# A helical minibinder against the flagellar protein FlgN

The target was the flagellar protein FlgN from an unclassified Limnohabitans.

Target sequence: MSTQLPAHELTDTPSGRLSTSVPVDAARLSELLAQEFELLKIRNIAGFEALQEERITLLERLAWVAEWATAQSPVPQLWQDLQPGLQQCKQDHLRNIQLLQRQLQGVKGALQALQGESSATVDLYDRMGKVTPSPLAGPFLDA

Starting design, a 75-residue minibinder: SKDIFKIIKELVKEPLKTFEYIIELLEEEDDDDDDDDDDDEIEEMKKFFKRLYKRLKKLYRFLEKVEEELEEEED

This is the structural model for those sequences.
């Protein structure tokens, strides 16, 4: 058993990070994408924004190790083991982006209504050609 | 190996495209000549996404440089 390798030198290198922090970072990225999905489902855009700086930091950390790992011959097995989880993160991101884009279209409509004084009004529905007589024509408040 | 690198590039590129779209959306609202109120909620959102876009763009350029170096080494 060799105890001559200084452990702190390995933790500040790409190879050291690969065995210590990189798996944690990848798991955190996956967790973060699940949190984004839940926040977007309840239309909490402020919560989504709060997560974006950490997402970018995780991507920066992964990219720094990726530079080293892809230059190795052979590529480290610990790096290759990340592939299924990162592929899932890619799919989760696509799901989240589709939902975000739908919600931002709603925000764009609200912002345009503020400029035209008709905030979130029936006029937006009429412009979109939606003919639904029930929501405003007969509210349960008539009782 | 290169597959993981490409996945990371996509994980950076997709948010980059999304933030560009968000910024464009917010800039369309900013073209109104009478929108000079003290309430700058739209302007703060635009600043936030521009800051993140700049970080992601820098990260994407880094990944492109790494890809070029790997191609030169393998030649």
């Amino acid at each position: 058993m060799s105890t001559q390798l200084p452990a702190h030198e390995l933790t500040d290198t790409p190879s050291g990070r690969l065995s210590t922090s990189v798996p944690v970072d990848a798991a955190r990225l996956s967790e973060l994408l699940a949190q984004e999905f839940e926040l977007l489902k309840i239309r909490n855009i402020a919560g989504f924004e709060a997560l974006q700086e950490e997402r970018i930091t995780l991507l920066e950390r992964l990219a720094w190790v990726a530079e080293w790992a892809t230059a190795q011959s052979p590529v480290p097995q610990l790096w290759q083991d990340l592939q299924p989880g990162l592929q899932q993160c890619k799919q989760d991101h696509l799901r989240n982006i589709q939902l975000l884009q739908r919600q931002l279209q709603g925000v764009k409509g609200a912002l345009q209504a503020l400029q035209g004084e008709s905030s979130a009004t029936v006029d937006l529905y009429d412009r979109m050609g939606k003919v639904t007589p029930s929501p405003l024509a007969g509210p349960f408040l008539d009782a | 190996s290169k597959d993981i690198f490409k996945i990371i590039k996509e994980l950076v590129k997709e948010p980059l495209k999304t933030f560009e779209y968000i910024i464009e959306l917010l800039e369309e609202e900013d073209d109104d000549d009478d929108d000079d109120d003290d309430d700058d909620e739209i302007e703060e959102m635009k600043k936030f996404f521009k800051r993140l876009y700049k970080r992601l763009k820098k990260l994407y350029r880094f990944l492109e440089k790494v890809e070029e170096e790997l191609e030169e080494e393998e030649d």

Every structure and every effect on binding described here was predicted by computation, not measured.

## The first helix

The first mutant changed binder phenylalanine 5 to isoleucine and isoleucine 22 to glutamine. Phe5 had rested on target Thr70, and Ile22 on target Leu104. Its predicted affinity sank below that of the starting design, which remained the reference. Ile5 met target Ala66 and Thr70, and Gln22 stayed beside Leu104, but binder Val12, Phe19 and Leu25 lost contacts. Looser nonpolar packing may have been responsible.

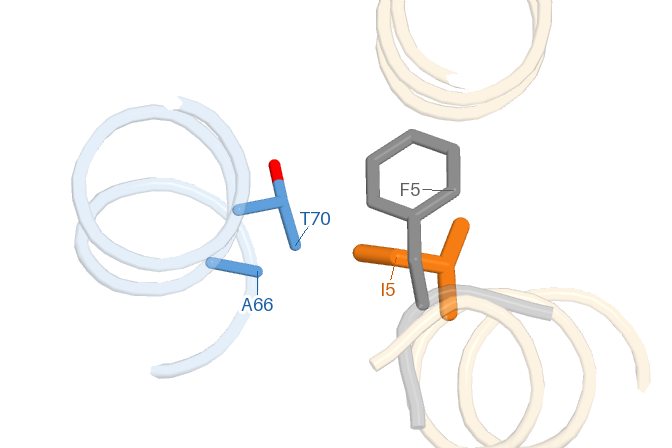
Phenylalanine 5 to isoleucine beside target Ala66 and Thr70, with the old side chain gray, the new one orange and target residues blue. The close-ups each come from a single predicted structure, whose polar contacts are dashed; the discussion ignores those that don't recur across predictions.

The next swaps were isoleucine 4 to glycine and proline 15 to serine. Ile4 had lain against target Trp79, Gln80 and Gln83, and Pro15 against target His93. Modelled affinity stood above that of the reference, and this mutant replaced it. Gly4 only grazed the target, while Ser15 hydrogen-bonded to target Arg55 and binder Ile8 gained target Leu62 and Ala63. Removing a mid-helix proline, which cannot donate a backbone hydrogen bond, plausibly helped the helix settle, although neither swap was tested alone.

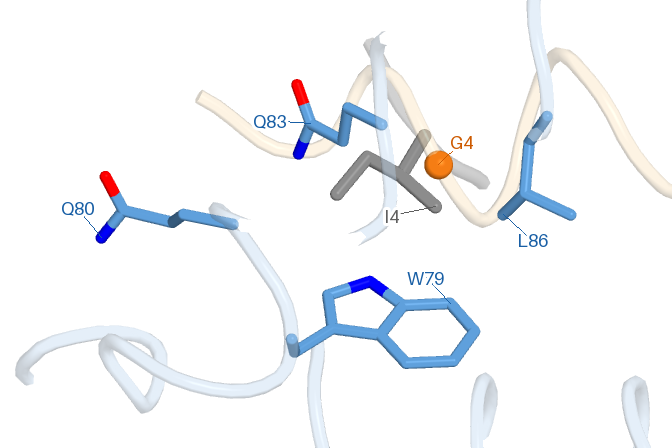
Isoleucine 4 to glycine, with target Trp79, Gln80, Gln83 and Leu86.

## The edges of the interface

Aspartate 38 to glutamate and isoleucine 42 to glutamate altered two residues of the second helix that had no lasting target contact. The binder with both was predicted to match the reference and was not retained. Neither glutamate engaged the target, which probably explained the indifference.

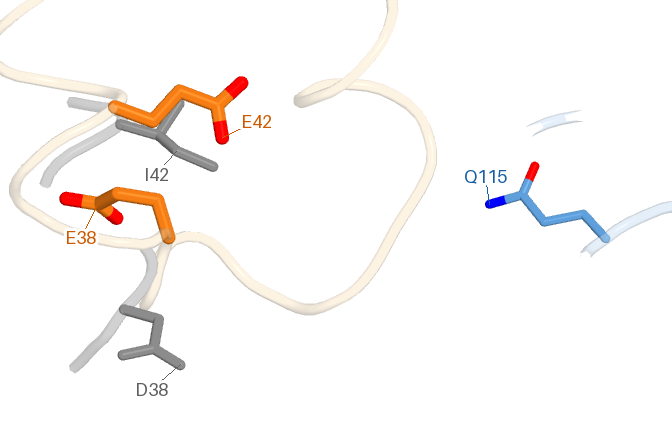
Isoleucine 42 to glutamate and aspartate 38 to glutamate, with target Gln115.

Another mutant combined lysine 2 to threonine, aspartate 3 to isoleucine, leucine 26 to lysine and isoleucine 42 to lysine. Lys2 had touched target Thr70 and Asp3 had brushed target Gln83; the other two had no steady partner. The swaps rendered the binder neither more nor less potent in the prediction, and were dropped. Ile3 settled against Gln83 and Lys26 formed a salt bridge with target Glu49, while Thr2 drew back from Thr70. Such peripheral gains and losses may have been small or have cancelled.

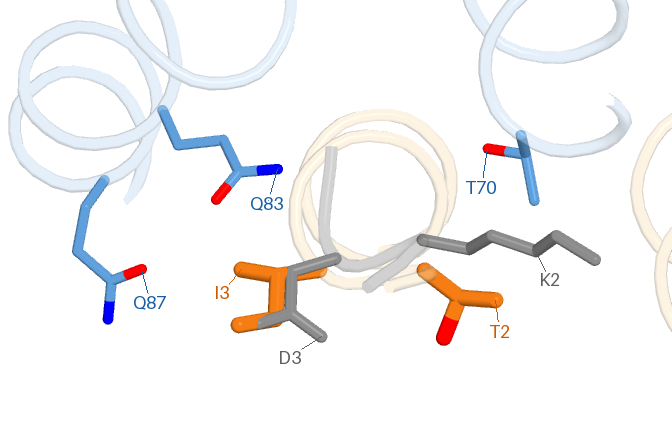
Lysine 2 to threonine and aspartate 3 to isoleucine, with target Thr70, Gln83 and Gln87.

## The contact faces of both helices

Isoleucine 8 to valine came with glutamate 29 to aspartate, phenylalanine 48 to methionine and leucine 52 to proline. On the target, Ile8 had contacted Leu62, Ala63 and Trp79; Glu29 had skimmed Lys108 and Leu111; Phe48 had covered Glu49 and Gln52; and Leu52 had met Gln52, Glu53 and Ile56. Judged against the reference, the set conferred diminished predicted binding. Val8 kept only Ala63, Met48 only Glu49 and Pro52 only Gln52, while Asp29 stayed marginal. Thinner packing and a proline within the second helix were both plausible causes.

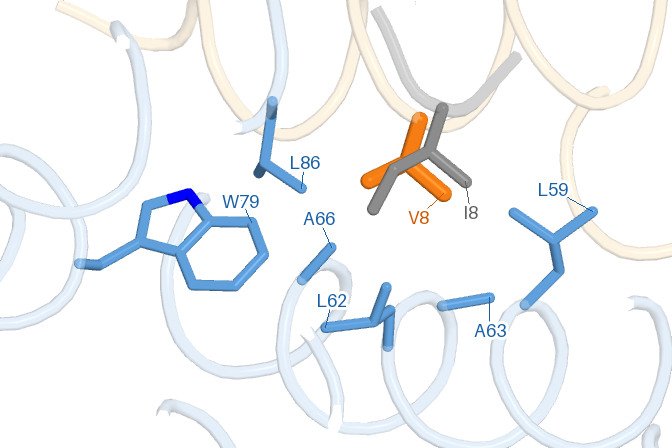
Isoleucine 8 to valine among target Leu59, Leu62, Ala63, Ala66, Trp79 and Leu86.

Glutamate 10 to serine was paired with leucine 63 to phenylalanine. Glu10 had formed a salt bridge with target Lys90, and Leu63 had lightly touched target Ala63. This mutant's computed affinity fell below that of the reference. Ser10 still met Lys90 but could not pair with its charge, and Phe63 pressed against Ala63. Either the lost bridge or the bulkier ring could have been costly.

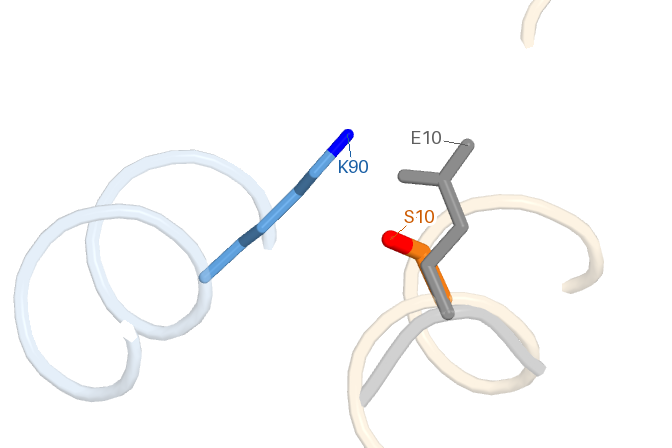
Glutamate 10 to serine beside target Lys90.

The following swaps were glutamate 14 to glutamine and leucine 26 to methionine. Glu14 had leaned on target Leu94, and Leu26 had no stable contact. Predicted affinity stood level with the reference, which was kept. Gln14 hydrogen-bonded to target His93 and reached target Ile97, and Met26 remained free. Binder Glu10 lost its salt bridge and Thr18 its contact with Ile97, perhaps offsetting the gains.

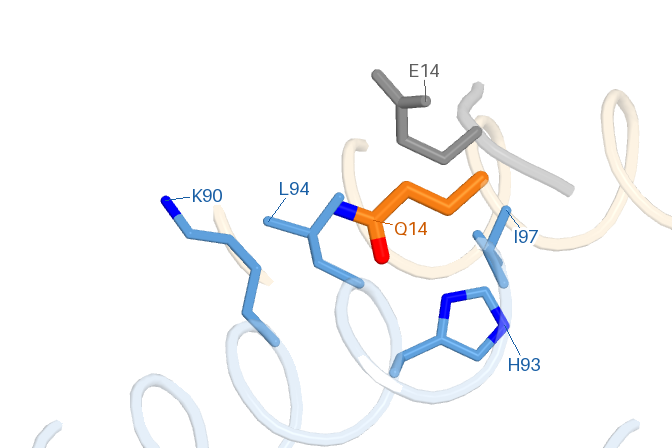
Glutamate 14 to glutamine, with target Lys90, His93, Leu94 and Ile97.

Glutamate 29 to asparagine accompanied phenylalanine 49 to proline. Glu29 had lain at the fringe of target Lys108 and Leu111, while Phe49 had sat against target Phe48 and Glu49. The binder with both swaps was expected to underperform the reference. Asn29 met Leu111, but Pro49 held no steady contact. Trading an aromatic contact for a helix-disrupting residue seemed the likelier cause.

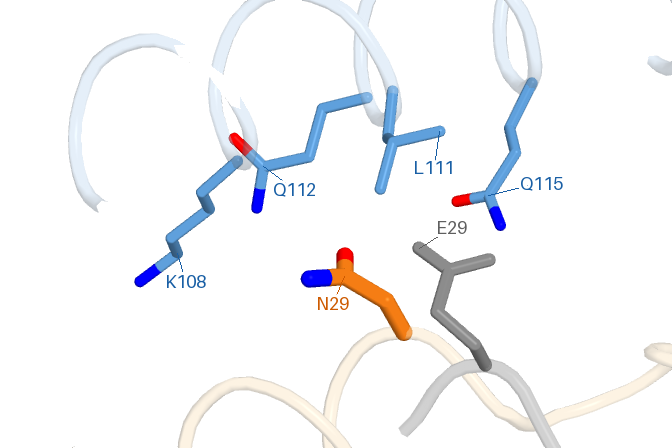
Glutamate 29 to asparagine, with target Lys108, Leu111, Gln112 and Gln115.

Phenylalanine 48 to tryptophan was tested alone, enlarging the binder ring that had covered target Glu49 and Gln52. The swap rendered the binder less potent in the prediction. Trp48 kept Glu49 but exchanged Gln52 for target Glu53. Methionine had also lost Gln52, suggesting that phenylalanine fitted this shallow polar surface better than either.

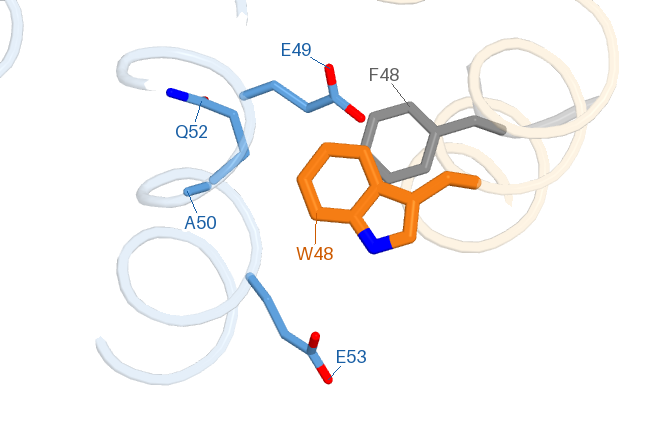
Phenylalanine 48 to tryptophan, with target Glu49, Ala50, Gln52 and Glu53.

One mutant joined glycine 4 to lysine, isoleucine 8 to tryptophan, leucine 56 to histidine and phenylalanine 62 to histidine. Gly4 had been near target Trp79 and Gln83, and Ile8 against target Leu62, Ala63 and Trp79; Leu56 had met target Ile56, and Phe62 target Glu67. Relative to the reference, these swaps conferred greatly diminished predicted binding. The complex could not be modelled reliably, so its contacts were unknown. Tryptophan may have overfilled the space at position 8, and histidine may have suited target Ile56 poorly.

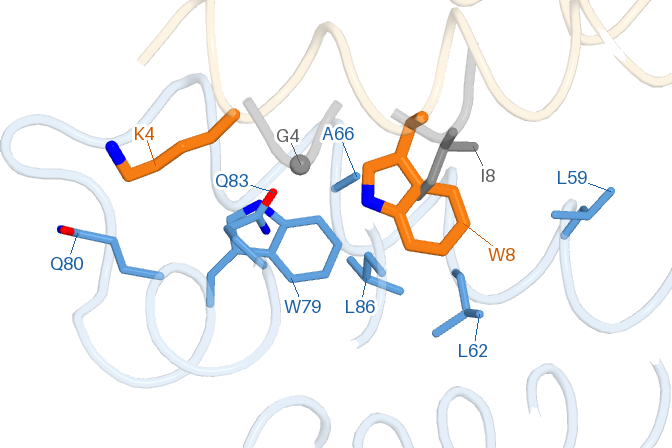
Isoleucine 8 to tryptophan and glycine 4 to lysine, with target Leu62, Ala66, Trp79, Gln83 and Leu86.

Leucine 26 to methionine recurred with methionine 45 to isoleucine, phenylalanine 62 to isoleucine and leucine 70 to methionine. Leu26 had been unengaged, Met45 had brushed target Ile45 and Glu49, Phe62 had met target Glu67, and Leu70 target Ala71. Predicted affinity stayed level with the reference, and the swaps were discarded. Met26 found no partner, Ile45 and Ile62 made only faint contacts, and Met70 shifted to target Thr70. These outlying sites apparently tolerated other nonpolar residues.

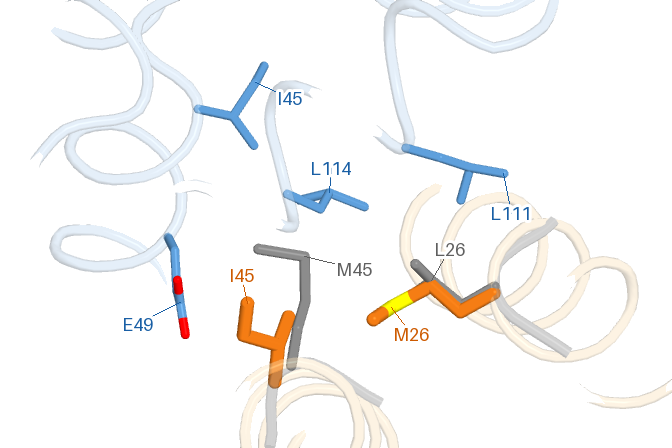
Methionine 45 to isoleucine and leucine 26 to methionine, with target Ile45, Glu49, Leu111 and Leu114.

## The surfaces around target Trp79 and Leu100

Glycine 4 to methionine was combined with isoleucine 7 to threonine, tyrosine 21 to asparagine and methionine 45 to alanine. On the target, Gly4 had grazed Trp79 and Gln83, Ile7 had met Leu86 and Gln87, Tyr21 had rested on Leu104, and Met45 had skimmed Ile45 and Glu49. Modelled affinity stood below that of the reference. Met4 spread over target Trp79, Leu82, Gln83 and Leu86, and Thr7 kept Leu86 and hydrogen-bonded to Gln87, but Asn21 and Ala45 scarcely reached the target. Lost nonpolar surface at binder positions 7 and 21 may have outweighed the additions.

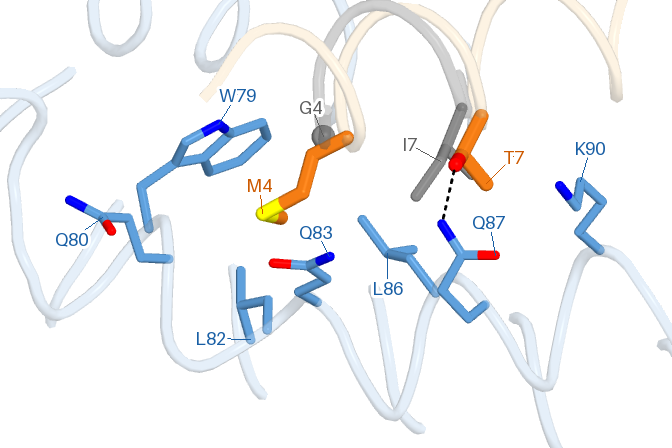
Isoleucine 7 to threonine and glycine 4 to methionine, with target Trp79, Leu82, Gln83, Leu86 and Gln87.

Glycine 4 to glutamate was then tried with isoleucine 22 to glutamine. Gly4 had hardly engaged target Trp79 and Gln83, and Ile22 had lain against target Leu100. The mutant was predicted to match the reference and was set aside. Glu4 lay along target Trp79, Gln83 and Leu86, while Gln22 hydrogen-bonded to target Glu49. Filling position 4 again brought no net gain, though the partner swap could have masked one.

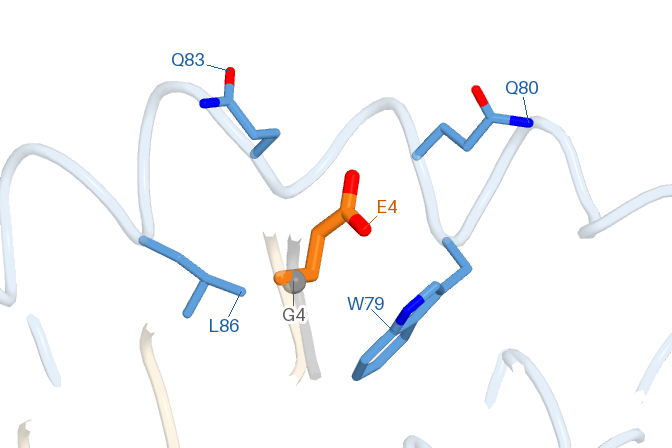
Glycine 4 to glutamate, with target Trp79, Gln80, Gln83 and Leu86.

Tyrosine 21 to leucine, a single swap, replaced the ring that had rested on target Leu104. It rendered the binder more potent in the prediction, and this mutant became the reference. Leu21 nestled against target Leu100 and Gln101. Binder Glu14 and Lys17 gained target Ile97, and Thr18 moved from Ile97 to target Phe48. A compact aliphatic side chain probably suited this leucine-rich stretch better than tyrosine or the small, polar asparagine.

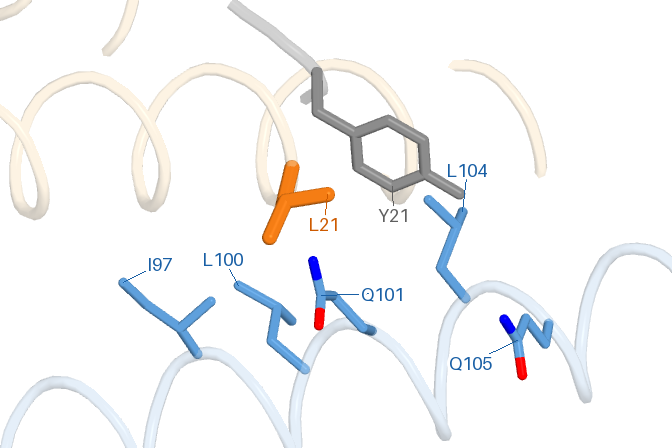
Tyrosine 21 to leucine, with target Ile97, Leu100, Gln101, Leu104 and Gln105.

The next mutant carried phenylalanine 19 to leucine, leucine 21 to lysine, aspartate 37 to glutamate and phenylalanine 62 to tyrosine. Phe19 had contacted target Gln52 and Ile56, Leu21 target Leu100 and Gln101, and Phe62 target Glu67; Asp37 had been free. Judged against the reference, the set conferred much weaker predicted binding. Leu19 lost its hold, Lys21 only brushed target Leu104, and Glu37 stayed free. The loss of nonpolar packing at positions 19 and 21 probably outweighed a new hydrogen bond from Tyr62 to Glu67.

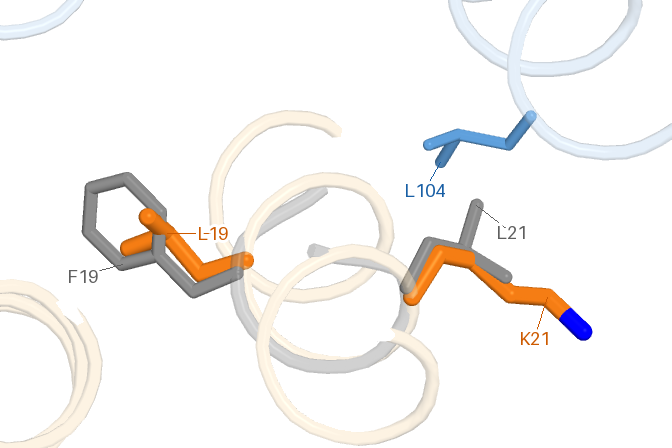
Leucine 21 to lysine and phenylalanine 19 to leucine, with target Leu104 and the old binder laid onto the new pose.

## The second helix

Methionine 45 to valine came with phenylalanine 49 to tyrosine, leucine 59 to phenylalanine and leucine 63 to phenylalanine. On the target, Met45 had met Ile45 and Glu49; Phe49 had met Phe48 and Glu49; Leu59 had spanned Leu59, Glu60 and Ala63; and Leu63 had rested on Ala63. The mutant's computed affinity sank far below that of the reference. Binder Val45 lost target Ile45, Tyr49 lost target Phe48, and Phe59 lost target Leu59, while Phe63 kept Ala63. The larger rings may have crowded the helices apart, consistent with the earlier mutant bearing Phe63.

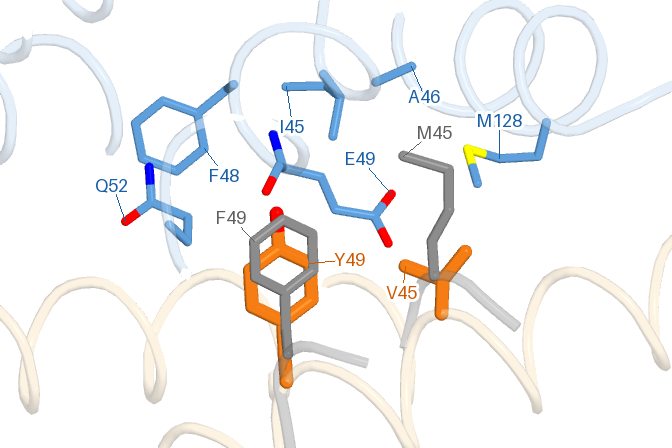
Phenylalanine 49 to tyrosine and methionine 45 to valine, with target Ile45, Ala46, Phe48, Glu49 and Gln52.

## The surface from target His93 to Leu111

Glutamate 14 to leucine was joined by isoleucine 22 to methionine, glutamate 29 to methionine and aspartate 32 to methionine. Glu14 had touched target His93 and Ile97, and Ile22 target Phe48 and Leu100; the other two had no steady partner. Predicted affinity stood above that of the reference, and all four swaps were carried forward. Leu14 covered target Lys90, His93, Leu94 and Ile97, and Met22 kept its partners. Met29 and binder Leu26 reached target Ile45, and Met32 reached target Leu111. Replacing acids with nonpolar residues probably extended the buried surface, though no single swap could be credited.

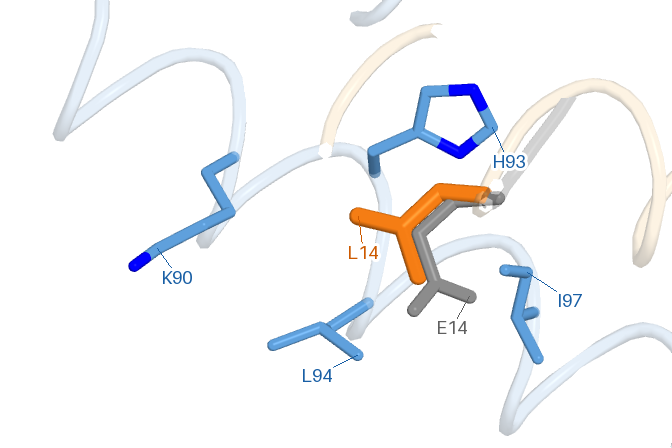
Glutamate 14 to leucine, with target Lys90, His93, Leu94 and Ile97.

Lysine 17 to glutamate reversed the charge of a residue that had leaned on target Ile97. The binder with this swap was expected to match the reference and was not kept. Glu17 only grazed Ile97, while binder Met22 gained target Ile45. Neither the charge nor the contact at position 17 seemed to matter much.

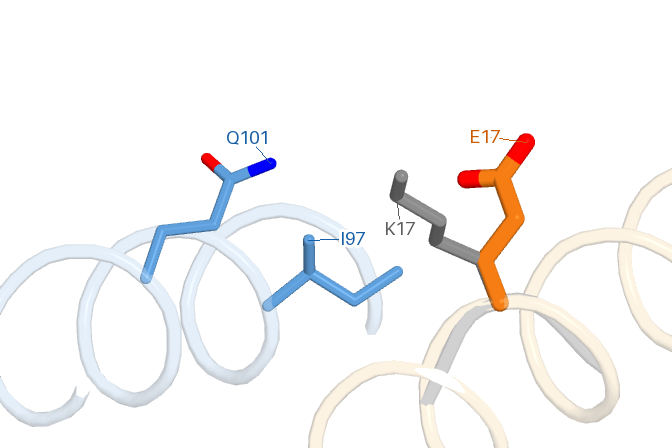
Lysine 17 to glutamate, with target Ile97 and Gln101.

Threonine 18 to serine was paired with valine 66 to alanine. Thr18 had touched target Phe48, and Val66 target Glu67. The pair rendered the binder neither more nor less potent in the prediction, and the reference stood. Ser18 hydrogen-bonded to target Arg55, perhaps compensating for its lost packing, and Ala66 still met Glu67.

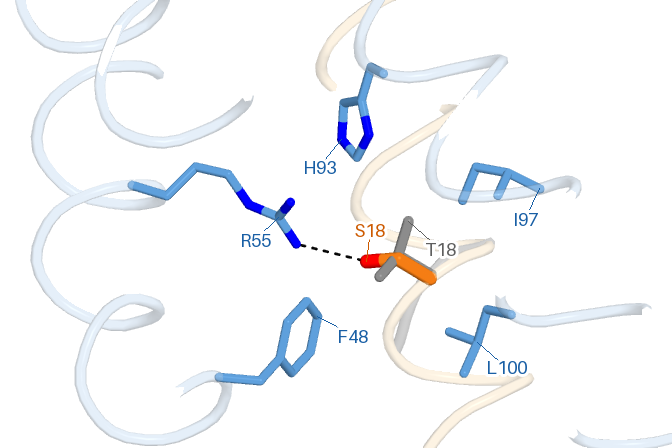
Threonine 18 to serine, with target Phe48, Arg55, His93, Ile97 and Leu100.

## The interface as a whole

The best design differed from the start by Gly4, Leu14, Ser15, Leu21, Met22, Met29 and Met32. It was predicted to bind far better, with a confidently modelled interface.

Final design: SKDGFKIIKELVKLSLKTFELMIELLEEMDDMDDDDDDDDEIEEMKKFFKRLYKRLKKLYRFLEKVEEELEEEED

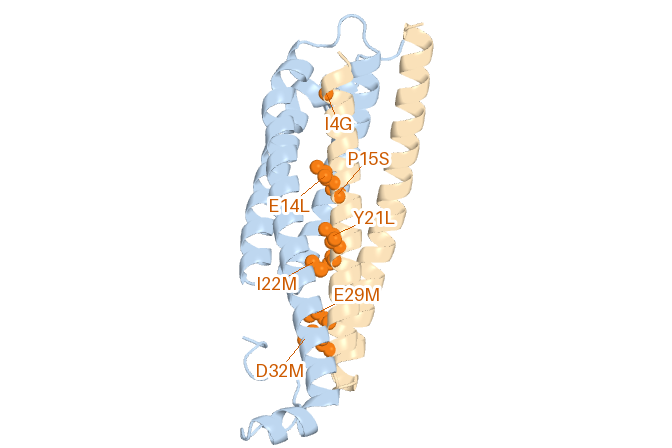
The final complex, with the target pale blue, the binder pale orange and side chains that differ from the start as orange spheres.

The predictions favored a long nonpolar face on the binder's first helix. Ile7 and Ile8 covered the region around target Trp79 and Leu86, Leu14 sat by target Leu94 and Ile97, and Phe19 met target Ile56. Leu21, the one improvement isolated by a single swap, lay against target Leu100, and methionines at 22, 29 and 32 continued the face across target Phe48, Ile45 and Leu111. Polar residues had a place where they found partners: Ser15 with target Arg55 and His93, and Glu10 with target Lys90. On the second helix, the predictions favored phenylalanine at 48 and 49 and leucine at 52, 56, 59 and 63.

They disfavored tryptophan at binder position 48 and, on the evidence of combined swaps, prolines within the helices, polar residues at 21, a smaller or much larger residue at 8, and aromatic rings at 59 and 63. Binder positions 17, 26, 38 and 42 tolerated change, and added contacts at the margins did not reliably improve predicted binding.